Variants of a minibinder against a PAS fold-4 domain-containing protein

The target is a PAS fold-4 domain-containing protein from Acidobacteriota.

Target sequence, possibly one domain of the protein: MGISVTNKQKFFGLVELDASGRVVFCSPMGENNFSSNIAEGVRGRDFFTEVAPFENAEEFRQCINNFRVSSRQASSINFTCRYKDGPLNVRVLLARIRERSDEHLTKSILVHMRKAQ

Starting minibinder: MRISIILRERMIDENTGRPYYGYFVRVIYRGRTYPFYGEAPASDPNADRNAKRKVRREARRALR

The predicted pose of the binder on its target:
């Protein structure tokens, strides 16, 4: 059941990232399971190096940055995360949020990641 | 508690080929804003309402 460290290191669920890729809000461990998602340990941490550091995480950061500088309100992409134990296809939904950044002049991005086949 | 859909995106389930909606939903509670995610089949004529209802239930558990 809870034996695999690699399963606990793989992020699925909802995360909100600020302009620098740090976690504003996080709901890990499943699509709609929010009971465990308010872990103070991940807020403010860099998502790509500290929260979900798969081998090609910088490629994912670049995908999100490309979305961030676009004019699109939303984007749905398939992304392949590379792990030591093999590739994992992930369906990603990205959306722009401007309400949280009204006070800080930063644009947050909502990211939902789910396992794909 | 106030709940509004930020975005609905039509998606295709790669396993079944069936369309579904992915939702980002805003929940406003005690002056704070929280994002949630939900899904519903695109064939559901009440998809938006059902997604919001499910998010409301989840938000009540998560936000107390």
């Amino acid at each position: 059941m809870g034996i695999s460290v690699t399963n606990k290191q793989k992020f699925f669920g909802l995360v909100e990232l600020d302009a620098s890729g740090r976690v504003v809000f996080c709901s890990p461990m499943g699509e709609n399971n929010f009971s465990s998602n308010i872990a103070e340990g991940v807020r403010g941490r860099d998502f790509f190096t500290e929260v979900a550091p798969f081998e090609n995480a910088e490629e994912f950061r670049q995908c999100i940055n490309n979305f961030r500088v676009s004019s699109r309100q939303a984007s749905s992409i398939n992304f392949t995360c590379r792990y030591k134990d093999g590739p994992l296809n992930v369906r990603v939904l990205l959306a722009r949020i401007r309400e949280r950044s009204d006070e800080h002049l930063t644009k947050s991005i909502l990211v939902h990641m789910r396992k794909a086949q | 508690m106030r709940i509004s859909i930020i975005l609905r995106e039509r998606m295709i389930d790669e396993n079944t080929g069936r369309p579904y909606y992915g939702y980002f939903v805003r929940v406003i509670y005690r002056g704070r804003t929280y994002p949630f995610y939900g899904e519903a089949p695109a064939s559901d004529p009440n998809a938006d309402r059902n997604a919001k209802r499910k998010v409301r239930r989840e938000a009540r558990r998560a936000l107390r």

Every structure and binding outcome here is a computed prediction, with no measurement behind it.

Q: Binder E9 rests against target L93, and binder Y37 against target H112. Can I order E9N with Y37N without worrying about losing binding?

A: No, predicted binding drops sharply, and the starting design remains the best so far. The variant has no reliable modelled pose. Asparagine is short, polar and a poor strand former, so it may weaken both packing and fold, though either mutation could be responsible.

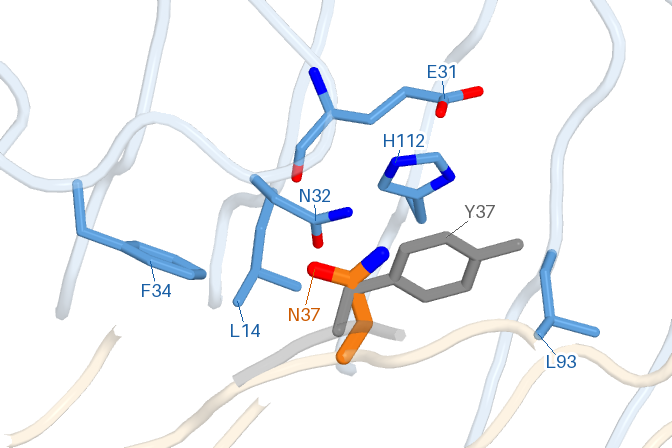
Y37N laid onto the earlier design's pose, with the old side chain gray, the new one orange, and target residues including L14, L93 and H112 blue. Each close-up shows one of several predicted models, with close polar atoms joined by dashes; the discussion ignores those that don't recur across predictions.

Q: Binder N15, in a loop, touches target Q117, while A62, in the binder's helix, meets target F34. N15Y with A62V: keep or toss?

A: Either, since predicted binding is about the same. The starting design stays. Y15 still lies against Q117, but V62 has no lasting target contact, which suggests that the touch on F34 from this position contributes little.

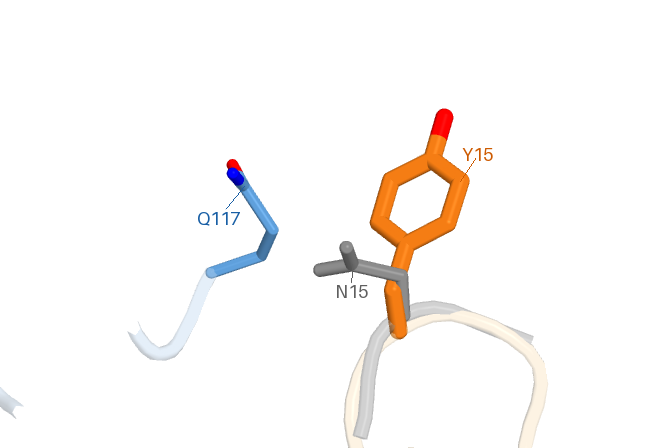
N15Y beside target Q117.

Q: Binder L7, on the first strand, sits against target Q73, A74 and A95, and binder Y20 grazes target R91 and R114. If we introduce L7E and Y20Q, should we expect improvement?

A: No, expect a steep decline. No convincing complex emerges. A charged glutamate may be uncomfortable beside the target's alanines, although losing the tyrosine ring could also matter.

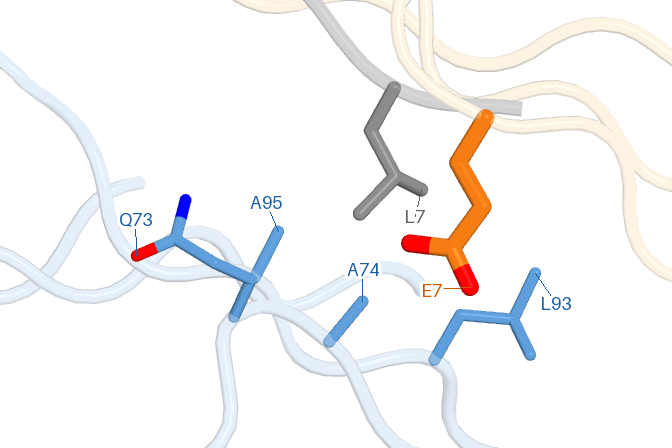
L7E with target Q73, A74, L93 and A95.

Q: On the binder's third strand, P35 nestles against target L14, F25 and L110, and E39 forms a salt bridge with target R114. Is P35D with E39H predicted to enhance affinity, reduce it or be neutral?

A: It is predicted to reduce affinity greatly. The binder's placement is uncertain, but there are plausible costs on both sides: aspartate brings charge to a hydrophobic patch, and histidine removes the negative partner of R114.

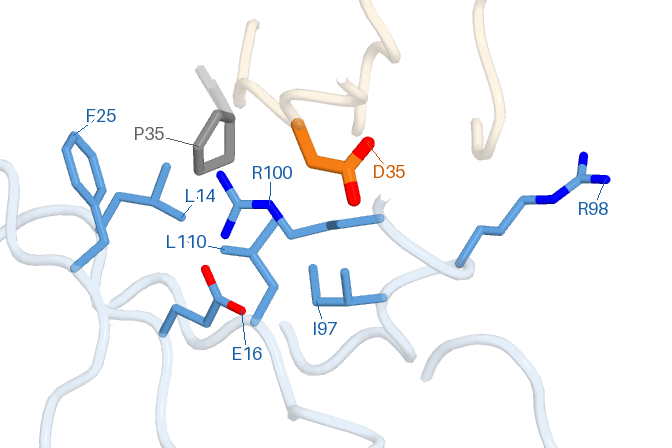
P35D among target residues including L14, E16, F25 and L110.

Q: Binder Y37 leans on target H112, and E58, in the binder's helix, only brushes target N32. Can I safely order Y37R with E58R?

A: No, binding likely falls a long way. There is no dependable pose to inspect. A flexible, charged arginine may be a poor substitute for the flat ring at position 37, but its effect cannot be separated from that of E58R.

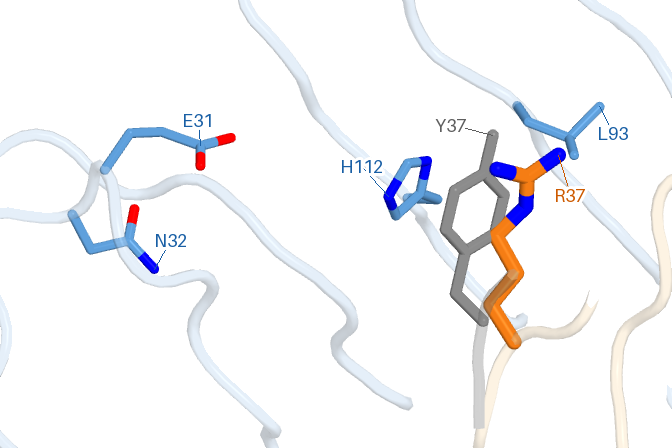
Y37R with target E31, N32, L93 and H112.

Q: F24, on the binder's second strand, reaches target L14, L93, A95, L110 and H112, while binder F36 meets target F34. F24V with F36Y: keep or toss, binding-wise?

A: Toss; predicted binding is much worse. V24 holds on to L110 alone, and Y36 leaves F34 and just skims L14. Binder Y37 picks up target L93, but binder P35 loses target L14. The likeliest reading is that valine is too small to cover the hydrophobic surface under the phenyl ring, with F36Y possibly adding to the loss.

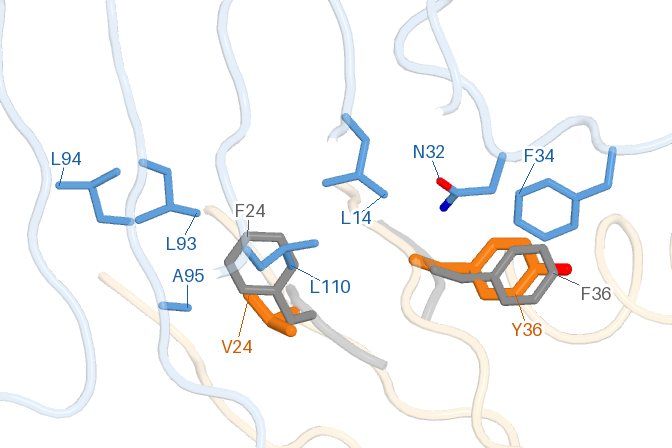
F24V and F36Y with target residues including L14, F34, L93, A95 and L110.

Q: Binder G38 has no regular partner on the target, while its strand neighbor E39 pairs with target R114. Should we expect G38Y with E39Q to improve the binder?

A: No, a large decline is expected, and the variant finds no clear docking position. Glutamine keeps roughly the shape of glutamate but lacks the charge for a salt bridge. A bulky tyrosine in place of glycine might also crowd its surroundings.

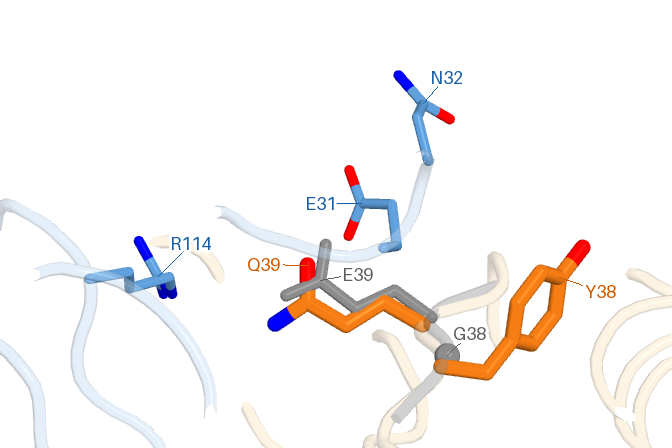
E39Q and G38Y near target E31, N32 and R114.

Q: Binder L7 contacts target Q73, A74 and A95, and binder F24 covers the patch around target L14, L93 and L110. How would you classify L7A with F24Y: affinity-enhancing, affinity-reducing or neutral in prediction?

A: Strongly affinity-reducing, as computed. No trustworthy pose results. The tyrosine hydroxyl may be costly to bury among leucines without a hydrogen-bond partner. L7A shortens a side chain too, but this pair cannot show whether that does any harm.

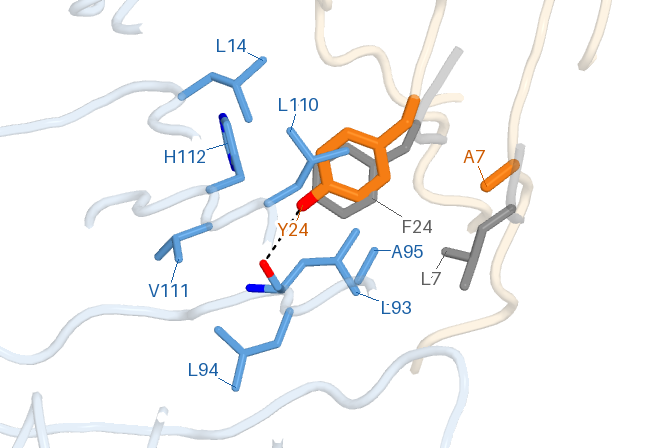
F24Y and L7A with target residues including L14, L93, A95, L110 and H112.

Q: On the binder's third strand, Y34 makes no sustained target contact, and Y37 lies against target H112. Can I order Y34F with Y37L and count on keeping binding?

A: No, predicted binding is far weaker, with no settled arrangement of the complex. Leucine preserves hydrophobic character, so position 37 may need the ring or hydroxyl of tyrosine specifically. A cost from Y34F remains possible.

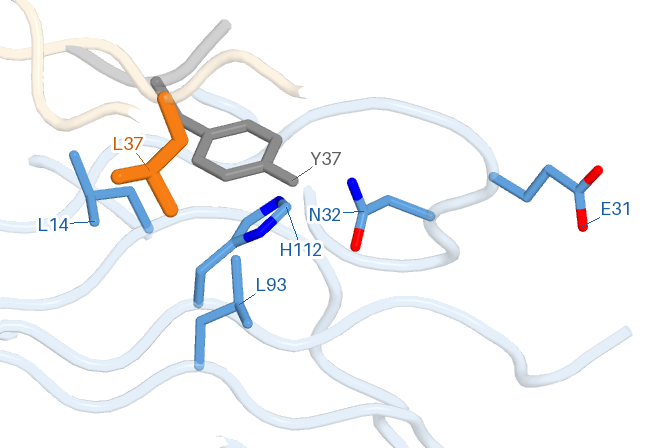
Y37L near target residues including L14, L93 and H112.

Q: Binder F24 sits on the target's leucine-rich patch, and binder F36 touches target F34. F24Y with F36D: keep or toss?

A: Toss; computed binding worsens greatly. The binder cannot be placed with confidence. Another poor result with F24Y adds to the suspicion that its hydroxyl is unwelcome, though trading an aromatic contact for aspartate at position 36 could be damaging by itself.

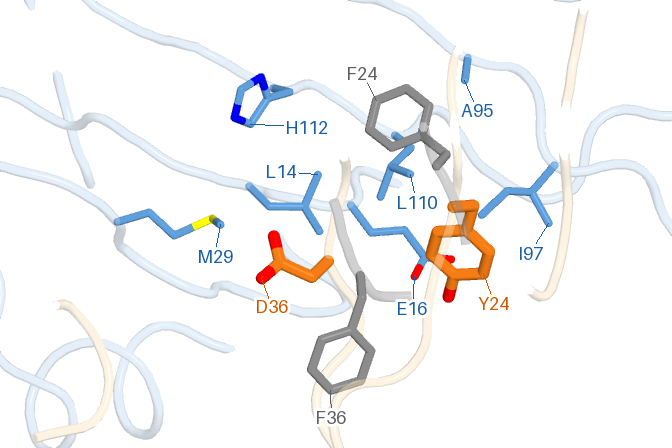
F24Y and F36D with target residues including L14, A95, L110 and H112.

Q: R26, on the binder's second strand, lies against target E99 and forms a salt bridge with it. Binder T33 has no stable target contact. If we introduce R26E and T33L, should binding improve?

A: No, expect a decline. Neither new side chain engages the target consistently, although binder Y37 gains contact with target L93. Reversing the charge at position 26 removes the attraction to E99, which plausibly explains the loss.

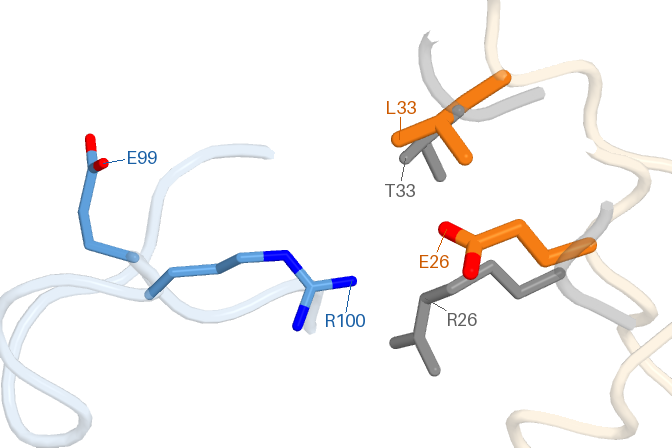
R26E and T33L with target E99 and R100.

Q: On the binder's second strand, G22 lightly touches target L93, and R26 pairs with target E99. Does G22L with R26K class as enhancing, reducing or neutral for predicted affinity?

A: Reducing, by a wide predicted margin. The modelled pose is too uncertain to read. Lysine keeps the positive charge, so suspicion falls more on leucine, which may not fit where glycine approaches L93.

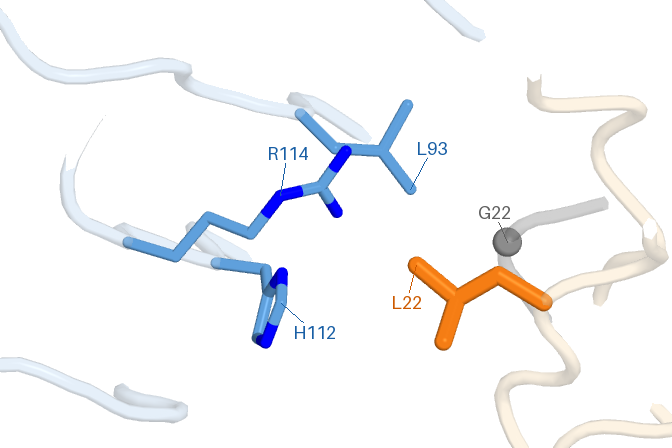
G22L beside target L93, H112 and R114.

Q: On the binder's first strand, E9 contacts target L93, and M11 contacts target R91 and L93. Can I order E9L with M11E without worrying about losing binding?

A: Yes, predicted binding improves greatly. This becomes the best design so far, and both mutations carry forward. L9 nestles against target A74 and L93. E11 keeps contact with L93 while forming a salt bridge with R91 and a hydrogen bond to target S76. The pose shifts, and binder F24, P35 and F36 gain contacts with target L94, E16 and F25, respectively. Together the mutations appear to match the strand to the surface, putting a hydrophobic side chain by nonpolar residues and an acid by arginine.

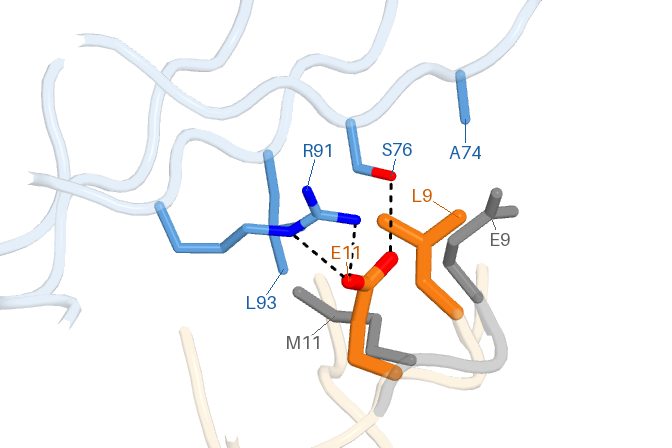
M11E and E9L with target A74, S76, R91 and L93.

Q: Binder L9 now touches target A74 and L93, and binder P35 touches target L14, E16, F25 and L110. L9I with P35Y: keep or toss?

A: Either; predicted binding hardly moves, and neither mutation is carried forward. I9 retains only L93, Y35 lies against target E16, I97 and L110, and binder F24 loses target L94. Both positions seem to tolerate another side chain with ample nonpolar surface, although a gain could be masking a loss.

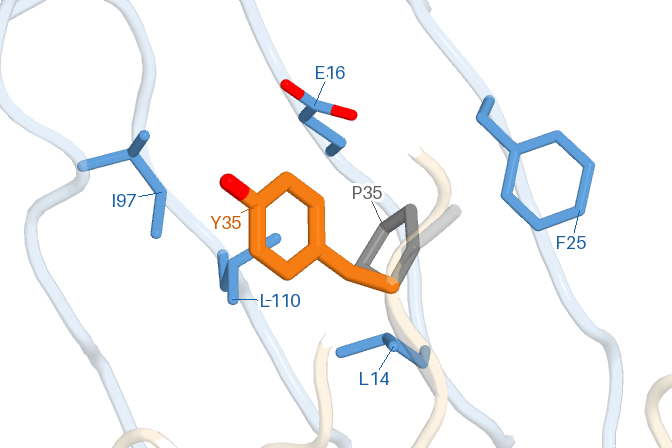
P35Y with target L14, E16, F25, I97 and L110.

Q: Binder A40, on the third strand, has no persistent target contact, and binder E58 now hydrogen-bonds to target S27. Would A40V with E58M be expected to improve the binder?

A: No, expect no meaningful change, so the best design so far stands. V40 still lacks a partner, and M58 only grazes target P28. Binder N15 and F24 also lose their packing against target Q117 and L94, respectively. These contacts and the S27 hydrogen bond seem to count for little.

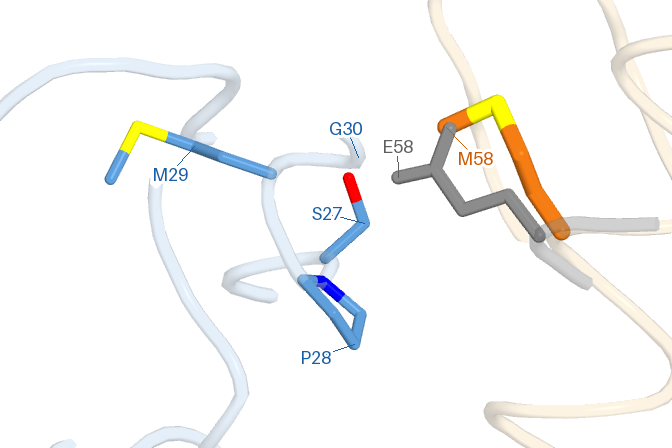
E58M near target S27, P28, M29 and G30.

Q: Binder F24 spans target L14, L93, L94, A95, L110 and H112, and binder Y37 shares L14, L93 and H112. Classify F24M with Y37S by predicted affinity: enhancing, reducing or neutral?

A: Heavily reducing, according to the prediction. No credible pose remains. Flexible methionine and small serine probably cannot replace neighboring aromatic rings on the target's sheet, though the share due to each is unknown.

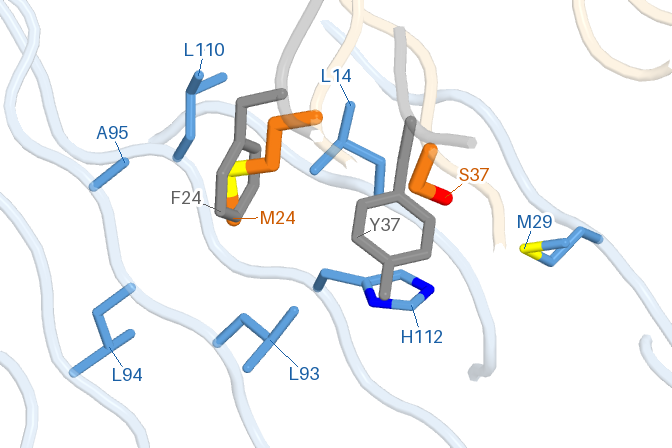
F24M and Y37S with target residues including L14, L93, L110 and H112.

Q: Binder N15 rests on target Q117 and hydrogen-bonds to its backbone, while binder P35 meets target L14, E16, F25 and L110. Is N15H with P35N safe to order?

A: No, binding is expected to drop steeply. H15 preserves the Q117 interactions. N35 hydrogen-bonds to E16 and keeps L110 but gives up L14 and F25. The pose shifts, and binder E14 and R26 gain salt bridges to target R91 and E99, while binder E11, F24 and E58 lose contacts with target L93, L94 and S27, respectively. The new polar interactions apparently fail to repay the lost hydrophobic packing.

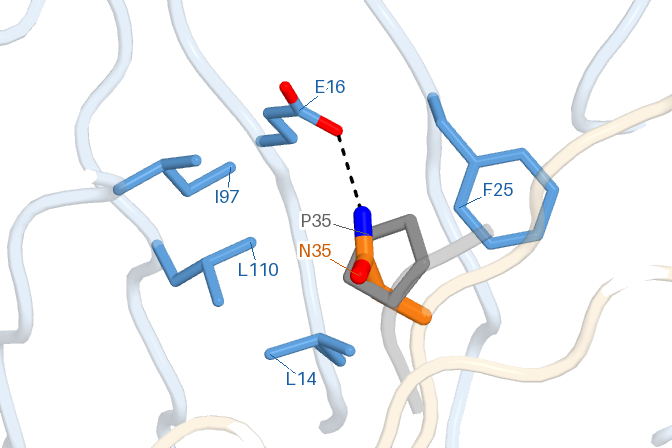
P35N with target L14, E16, F25, I97 and L110.

Q: Binder Y34 now leans on target F25, and binder E39 holds its salt bridge with target R114. Y34F with E39R: keep or toss, binding-wise?

A: Toss; modelled binding is far worse. The binder's new F34 still meets F25, but R39 puts a positive charge close to R114, and binder Y37 loses target L14. Turning attraction into repulsion is the likelier cause, though Y34F is not tested alone.

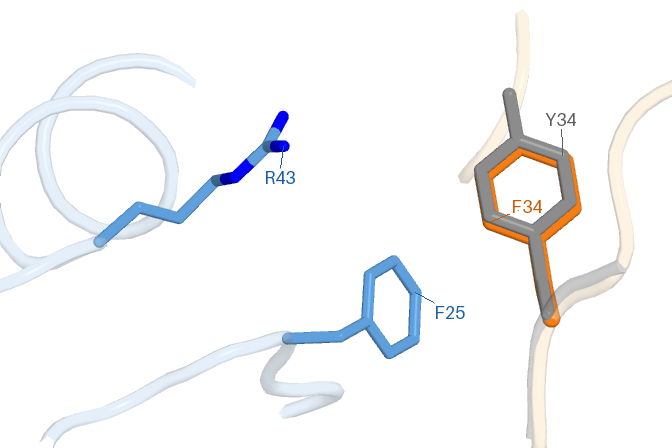
Y34F with target F25 and R43.

Q: Binder L7 now contacts target Q73 and A74, while binder G38 has no consistent target contact. If we introduce L7A and G38T, should we expect the binder to improve?

A: Yes, a large improvement is expected, and both mutations are kept. A7 only brushes target A74 and A95, and T38 has no lasting partner, so their own contacts do not explain the gain. The pose shifts: binder L9 reaches target S75, and binder E14 settles against target Q117 and hydrogen-bonds to its backbone. Binder N15, Y34 and P35 lose packing against target Q117, F25 and E16, respectively. Alanine may let the binder reseat, and threonine may steady the third strand better than glycine, but neither effect is isolated.

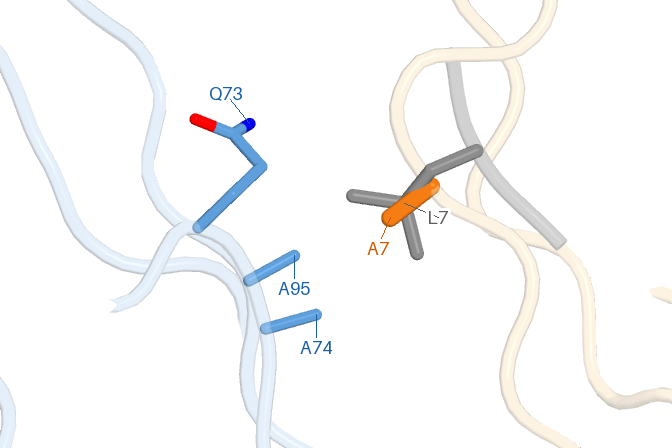
L7A with target Q73, A74 and A95.

The best design overall carries L7A, E9L, M11E and G38T. It ranks far above the start in predicted binding, and its interface is modelled with confidence.

Final sequence: MRISIIARLREIDENTGRPYYGYFVRVIYRGRTYPFYTEAPASDPNADRNAKRKVRREARRALR

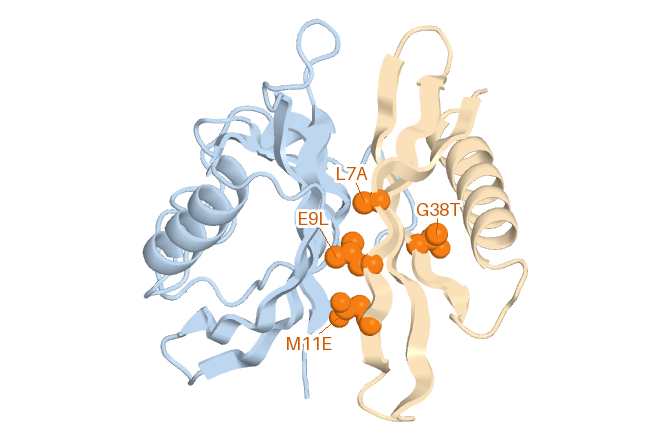
The whole final complex, with the target pale blue, the binder pale orange and the side chains that differ from the start as orange spheres.

The predictions favor a binder that covers the target's sheet around L14, L93, A95, L110 and H112 with aromatic rings, here binder F24 and Y37. Every variant that replaces either fares far worse, though always alongside another mutation. Beside these rings they favor nonpolar packing, with binder L9 against target A74, S75 and L93, and binder P35 against target L14, F25 and L110. Isoleucine at 9 and tyrosine at 35 are tolerated together. Binder F36 adds an aromatic contact with target F34.

Around that center, the predictions favor acids facing the target's arginines: binder E11 by target R91 and S76, and binder E39 by target R114. A small side chain at binder position 7 does well in combination with threonine at 38, while positions 15, 40, 58 and 62 each accept at least one substitution.

The changes to avoid, as far as paired mutations can show, are shrinking binder F24 or adding a hydroxyl to it, removing the ring at 37, placing a short polar or acidic side chain at 35, and giving up the negative charge at 39. Bulk at position 22 and an acid at 7, 26 or 36 also appear only in variants predicted to bind less well.